# Recognition of tRNA (guanine-N(1)-)-methyltransferase by a nanobody

The target is tRNA (guanine-N(1)-)-methyltransferase from the Terrabacteria group.

Target sequence: MILLKFNINKIGKDLILLDILRIITIFPNLFDSFSNIGVVGKAIQSKKVSLSVHDLRNFGVGKHMSVDDTQYGGGPGMVMRPEPFYDTVEFLKKFHNEKPYVILTGPKGNTLNSKKINQLGKKKCIYILCGRYEGVDQRVQDLVVDEEISIGSYILSGGEIPAMVIADSLIRKIPNVLGSSESTLNETFSENILGKKKEPVYTKPRIFKGLAVPEVLLEGNHKKIDDWRKKMRK

Starting nanobody, numbered sequentially along the chain: QVQLVESGGGLVQPRGSLRLSCAASGFPFGFFSMSWYRQAPGKEREMVSTIGGPSGYTNYSDSVKGRFTISRDNAKNTVYLHMNSLKPEDTAVYYCNARLSKDGPWGQGTQVTVSS

Folding the sequences together gives this model.
Amino acid sequence: MILLKFNINKIGKDLILLDILRIITIFPNLFDSFSNIGVVGKAIQSKKVSLSVHDLRNFGVGKHMSVDDTQYGGGPGMVMRPEPFYDTVEFLKKFHNEKPYVILTGPKGNTLNSKKINQLGKKKCIYILCGRYEGVDQRVQDLVVDEEISIGSYILSGGEIPAMVIADSLIRKIPNVLGSSESTLNETFSENILGKKKEPVYTKPRIFKGLAVPEVLLEGNHKKIDDWRKKMRK
Amino acid sequence: QVQLVESGGGLVQPRGSLRLSCAASGFPFGFFSMSWYRQAPGKEREMVSTIGGPSGYTNYSDSVKGRFTISRDNAKNTVYLHMNSLKPEDTAVYYCNARLSKDGPWGQGTQVTVSS
């Protein structure tokens, strides 16, 4: 029996079990607005998820607390050292019982999609490692990372934006985070519409720049509206 | 063990001021965001203010903006809430919270009562 008054039900009816989400980055300030505004901020404030952002430089190497160095074998730019990531993950593990699922954001990773988000949502604890420079020492992947995830076939300046994409897409699927659970039922790529793109939507005004709202949406015939929507999904 | 101990509550007249403190132990205080929540009789617990760990970024609910100030002292593992221009609507038990997990940890709370 799970008592509603304790609100300790960790098994959601919508298959999202996520409790702990930690982001590890050299730019923690990038996440200040992200964690405090909109749907994500509301979810955190109402304790639907615990998001924390951690400064990788707290475990930097040497007197300068370095997180990067030149490549062995030569090559352009700097590569992130393995010690800061390893040490940060091992340290943070001490403060919860759940085994973290550790993600590295990077272009070589498995592409994020709605199916991947549902799979990740079943993890109770996720750590996201944000890469910078020319990449992260391979031994971080060998020793620490469970999965590398890409948000698409393009290169970004760092893994922080991909981390926001992963976090946002997970958090918006948590029950009672959005105003209506029905708002996710027919969203683009959902199973409810067989993975198709959502139908076109219209709002006021009825005519904009000579383009009118389709008459079927204005006539009030629910069956015709539903038929039109099914037809327009791609 | 993680412990959060609130103090500084009390009975105060309208337009008065109070400073709440929350002493924290058992976790790396400076790594985590700290929040104040409050719960009035018959109501759900609501966020009052949050202060970030690394950045010190602060956020306030609309009902307390301009009247309350959150701060932290990482050397003392303590978070504070300075409450000014208090109103009867601010009467509640005030709790501090660390972002270790969604279910906690919570302190035991400190009562703030603003007389009408």

Structures and outcomes here are computed, not measured, with binding predicted from a model's scoring of the interface.

## The CDR2 and CDR3 loops

The first round makes the swap P54W in the binder's CDR2, where proline rests against target P28. The prediction is about level, so the starting design remains the current lead. Tryptophan keeps that contact and adds packing and a hydrogen bond to the backbone of target V53, while binder S101 loses a backbone bond to target K47. Extra contact need not bring a net gain.

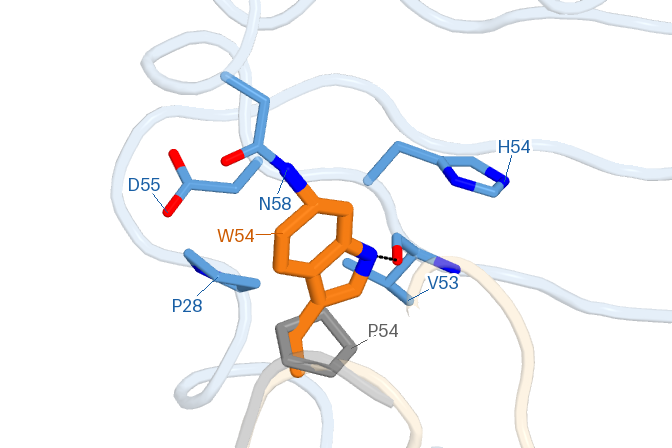
P54W near target P28, V53 and H54, with the old side chain gray, the new one orange and target residues blue. Here and below, any dashes link polar atoms that lie close in one sampled model; the text counts only contacts that most of the models share.

Round 2 pairs P54A with K102R in CDR3. The proline touches target P28, and the lysine lies against target D19, K48 and V49. The pair comes out ahead in the prediction and becomes the current lead. Alanine still meets target P28, while arginine adds packing on target K47 and a hydrogen bond to the backbone of target L18. Its longer reach may help, but neither swap is tested alone.

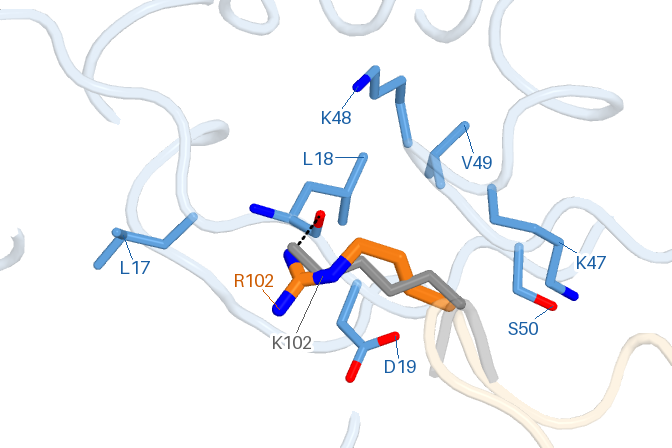
K102R beside target L18, D19, K47, K48 and V49.

Round 3 tries L100N, at a CDR3 leucine whose backbone bonds to target R22. The variant is far inferior by the score, and the model cannot place it reliably. A backbone contact does not explain this sensitivity; perhaps leucine supports the loop's shape.

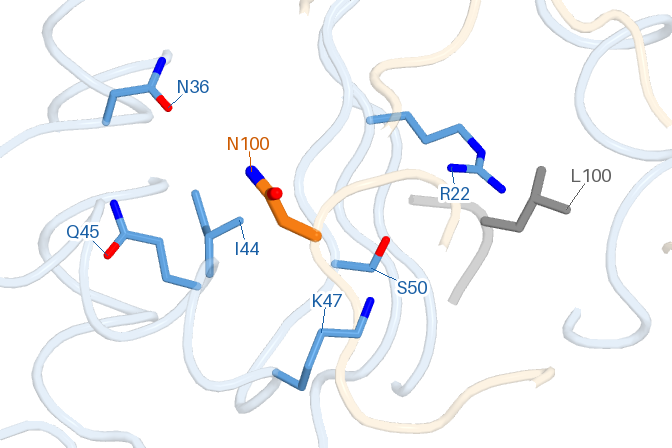
L100N laid onto the earlier design's pose, with target R22, I44 and S50.

## The CDR1 aromatics and their surroundings

In round 4, F32Y adds a hydroxyl to a binder ring nestled among target R22, S52, H54 and L92. It falls far behind in the prediction. Tyrosine retains target S52 and H54 but loses R22 and L92, suggesting that the site accommodates a longer, more polar ring poorly.

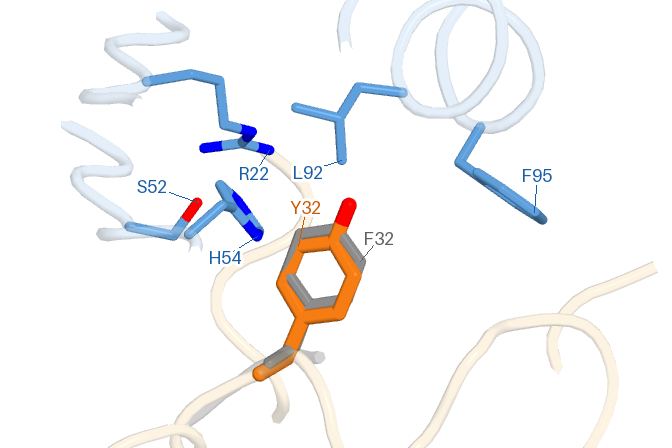
F32Y among target R22, S52, H54 and L92.

Round 5 combines F31L and N59S. Binder F31 lies against target N58, F59 and F91, and binder N59 against target N36. The score hardly moves, and neither swap is kept. Leucine preserves a backbone bond to target H54 but packs only against F91, while serine hydrogen-bonds to target N36. The ring's broader coverage appears dispensable.

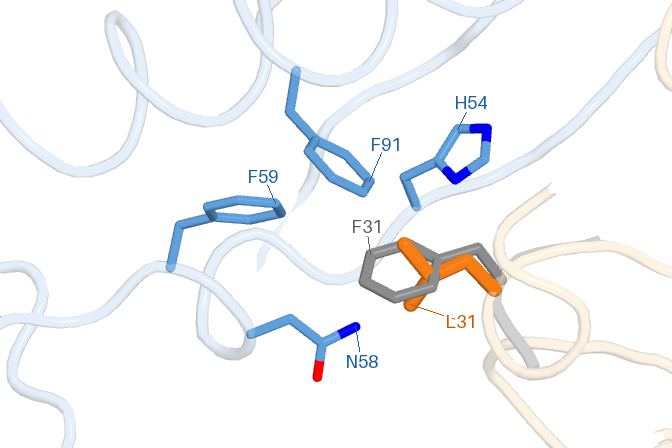
F31L near target H54, N58, F59 and F91.

Round 6 brings F32I together with D103N, replacing the ring beside target R22, S52, H54 and L92 and an aspartate that grazes target D19. By the score, the result is far inferior. Isoleucine only brushes target H54, and asparagine finds no lasting partner. Binder R102 gains a salt bridge to target D19, but contacts with target F91, S50 and L18 are lost. A branched side chain may be a poor substitute for the flat ring, although D103N could contribute.

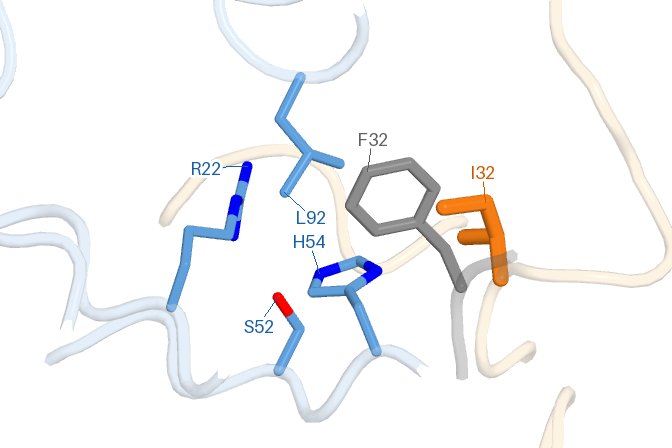
F32I with target R22, S52, H54 and L92.

## Contacts with the target's helices and loops

Round 7 makes S55T in CDR2, where serine touches target N29 and hydrogen-bonds to target D32. This design is superior by the score and becomes the current lead. Threonine keeps the bond and fits against target P28, N29 and D32. Its extra methyl group probably fills space along the helix while the hydroxyl goes on serving the aspartate.

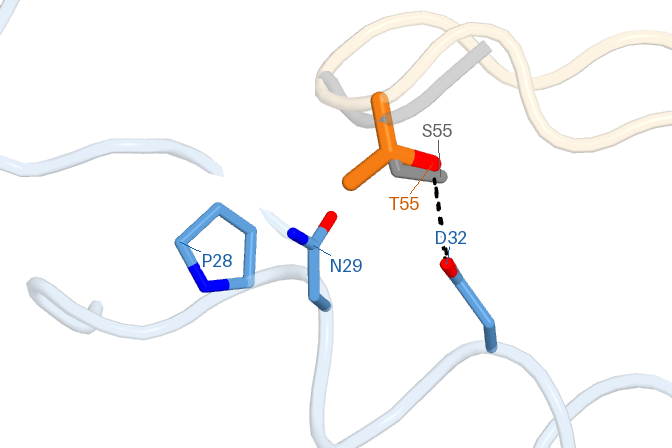
S55T against target P28, N29 and D32.

Round 8 joins P28I to R102F. Binder P28 sits against target F91 and F95, while the arginine spans target L18, D19 and K47 through V49. The pair lands far behind in the prediction, with no dependable binding arrangement. Separate patches change at once, so the loss cannot be assigned to either.

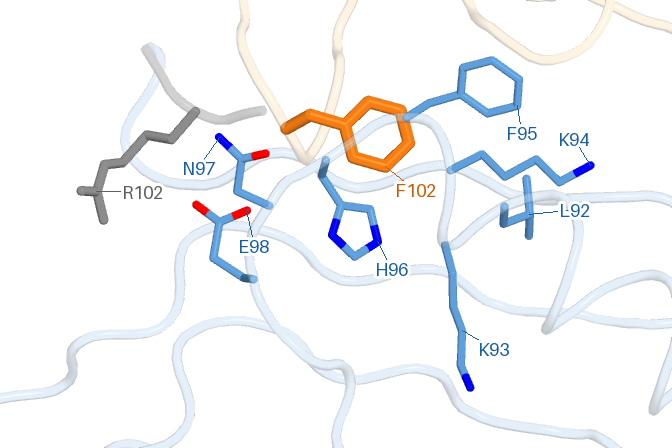
R102F laid onto the earlier design's pose, with target L92 through E98.

Round 9 changes only that arginine, with R102E reversing the charge next to target D19, K47 and K48. The variant proves far inferior by the score, and its placement is uncertain. Repulsion from target D19 is a plausible cause, and glutamate's side chain also cannot donate a hydrogen bond to the backbone of target L18.

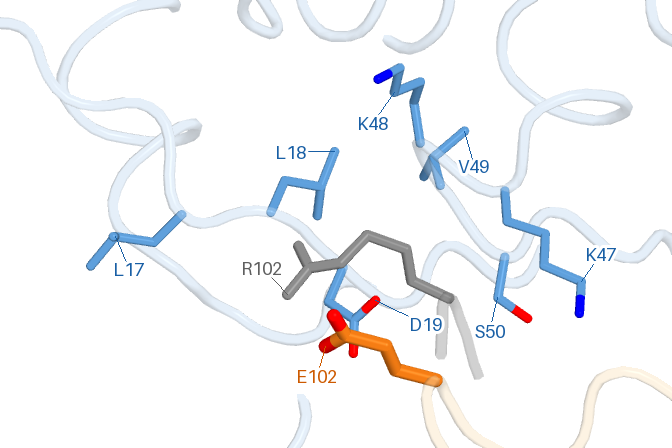
R102E with target L18, D19, K47 and K48.

Round 10 tests Y57N with R99K. Binder Y57 covers target D32 and N36; binder R99 runs along target I44, S50 and L51 and bonds to the L51 backbone. The prediction puts this pair far behind. Asparagine bonds to target D32 but leaves N36, which also loses its bond from binder N59. Lysine gives up target L51 and brings its positive charge near target K47. Either disruption could account for the drop.

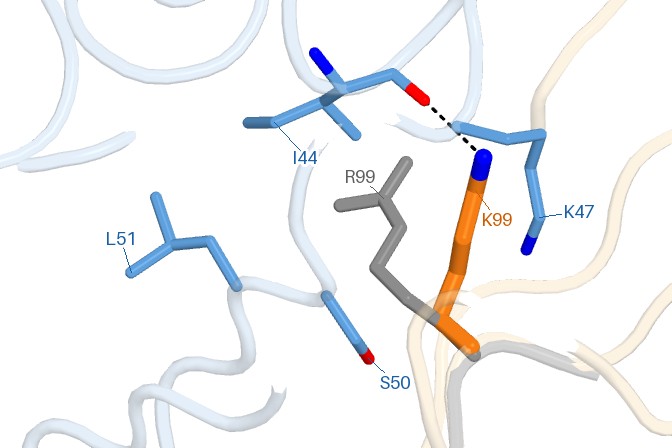
R99K beside target I44, K47, S50 and L51.

## The target's strands and flanking patches

Round 11 introduces S33P and G52S, at binder positions with no consistent target contact. Together they come out ahead in the prediction, and both enter the current lead. Proline now meets target S52, which binder F32 relinquishes, and the new serine lightly touches target D32. Both swaps restrict backbone freedom and may steady the loops, though their separate effects are unknown.

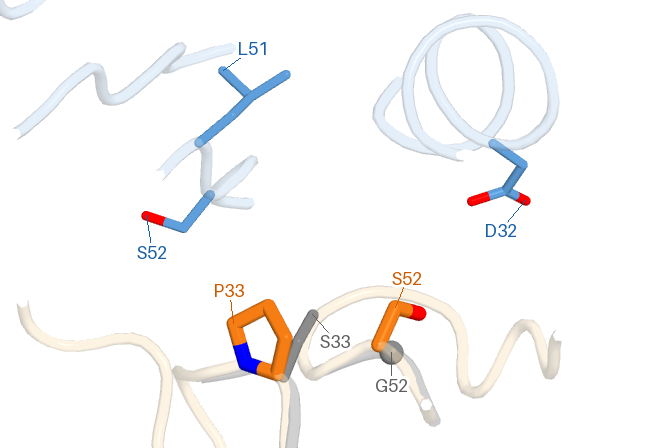
S33P and G52S near target D32, L51 and S52.

Round 12 combines Y57H, at the ring over target D32 and N36, with R102K, at the arginine bridging target L18, D19 and K47 through V49. The prediction is essentially a tie, and the current lead stays. Histidine remains against target D32 and bonds to N36; lysine loses target L18 and K47. Arginine thus seems replaceable by another positive residue, unless histidine masks a cost.

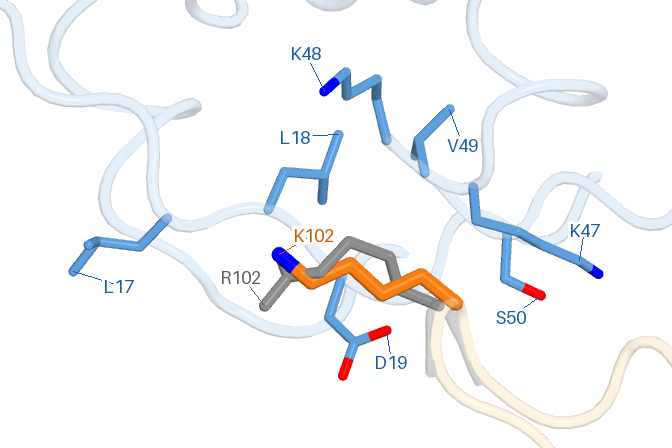
R102K beside target L18, D19, K47, K48 and V49.

Round 13 takes P28I alone, replacing the binder proline that rests on target F91 and F95. It is inferior by the score. Isoleucine holds only F91, binder F27 and F32 pick up target F95, and F32 loses target R22. Proline's compact ring probably suits this aromatic patch and keeps CDR1 in position.

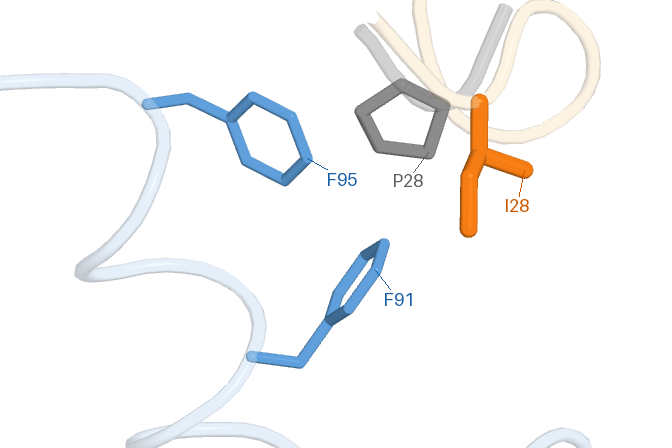
P28I next to target F91 and F95.

In round 14, F32M puts a flexible chain in place of the binder ring that now contacts target R22 and H54. It finishes far behind in the prediction, without a trustworthy model of the complex. Taken with tyrosine and isoleucine, this suggests a need for phenylalanine's particular shape as well as its hydrophobicity.

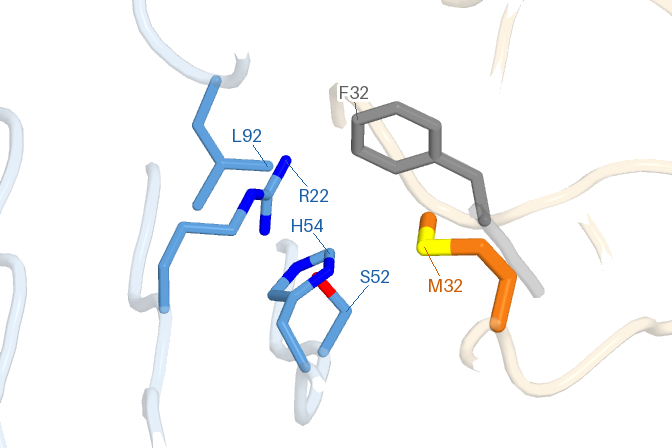
F32M with target R22, S52, H54 and L92.

Round 15 isolates F31L, at the ring touching target N58, F59 and F91. The variant draws roughly level with the current lead and is not kept. Again leucine retains target F91 and the backbone bond to target H54, which may be all this position needs.

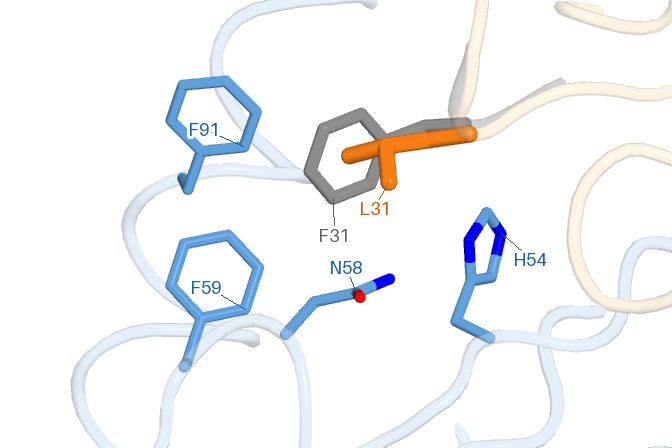
F31L against target H54, N58, F59 and F91.

Round 16 pairs Y57W with R102Q, altering the tyrosine on target D32 and N36 and the arginine between the target's D19 and K48 loops. The design comes out behind in the prediction. Tryptophan loses target N36. Glutamine adds hydrogen bonds involving target K48 and S50 but no longer packs against K47 or V49. Lost packing or lost charge may outweigh those bonds, and either swap could be responsible.

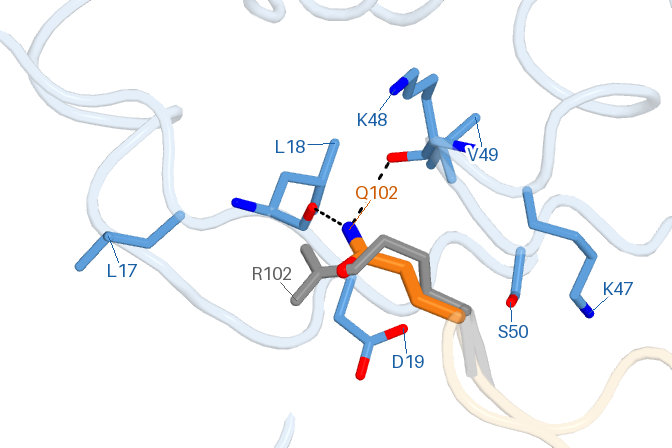
R102Q among target L18, D19, K48 and S50.

Round 17 applies R102E to the current lead, whose arginine still reaches target L18, D19 and K47 through V49. The score rates it inferior. Glutamate keeps only target D19, placing like charges close together, which supports the inference that an acid is unwelcome here despite the nearby target lysines.

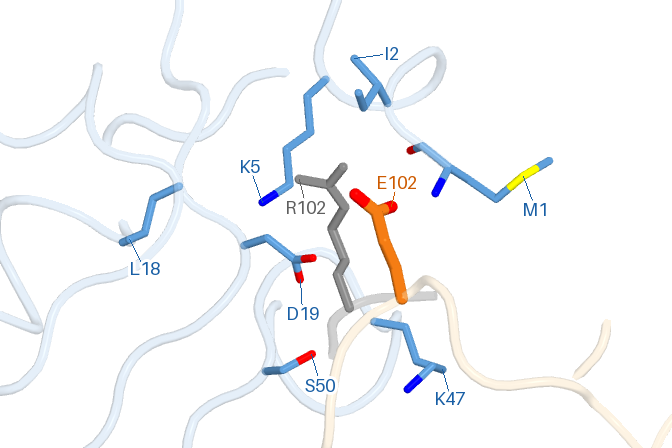
R102E with target L18, D19, K47 and S50.

## The interface as a whole

The best design is the lead from round 11, carrying S33P, G52S, P54A, S55T and K102R. It comes out far ahead of the start in the prediction, and its interface is modelled with confidence.

Final sequence: QVQLVESGGGLVQPRGSLRLSCAASGFPFGFFPMSWYRQAPGKEREMVSTISGATGYTNYSDSVKGRFTISRDNAKNTVYLHMNSLKPEDTAVYYCNARLSRDGPWGQGTQVTVSS

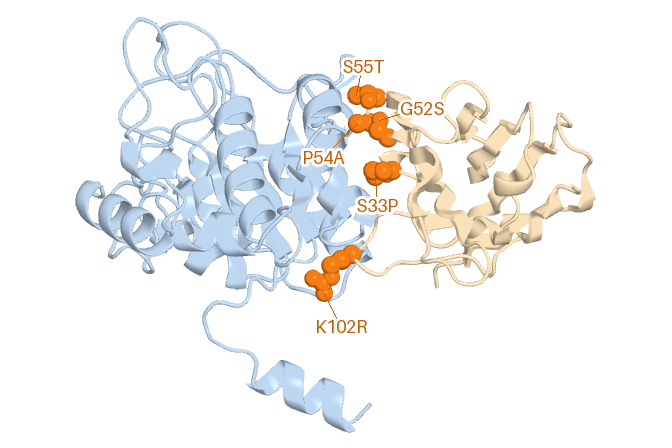
The whole final complex, with the target pale blue, the binder pale orange and side chains that differ from the start as orange spheres.

In the binder's CDR1, the predictions favor phenylalanine at 32 against target R22 and H54, and proline at 28 against target F91 and F95. Position 31 accepts leucine as well as phenylalanine. In CDR2 they favor threonine at 55, which combines packing with a bond to target D32. Proline at 33 with serine at 52 is favored as a pair, while position 54 tolerates very different sizes.

In CDR3, the predictions favor leucine at 100 and a positive side chain at 102, near target D19. Evidence from paired swaps also supports keeping arginine at 99 and a tyrosine or histidine at 57 that reaches target N36. The changes to avoid are tyrosine or an aliphatic residue at 32, isoleucine at 28, asparagine at 100 and a negative charge at 102.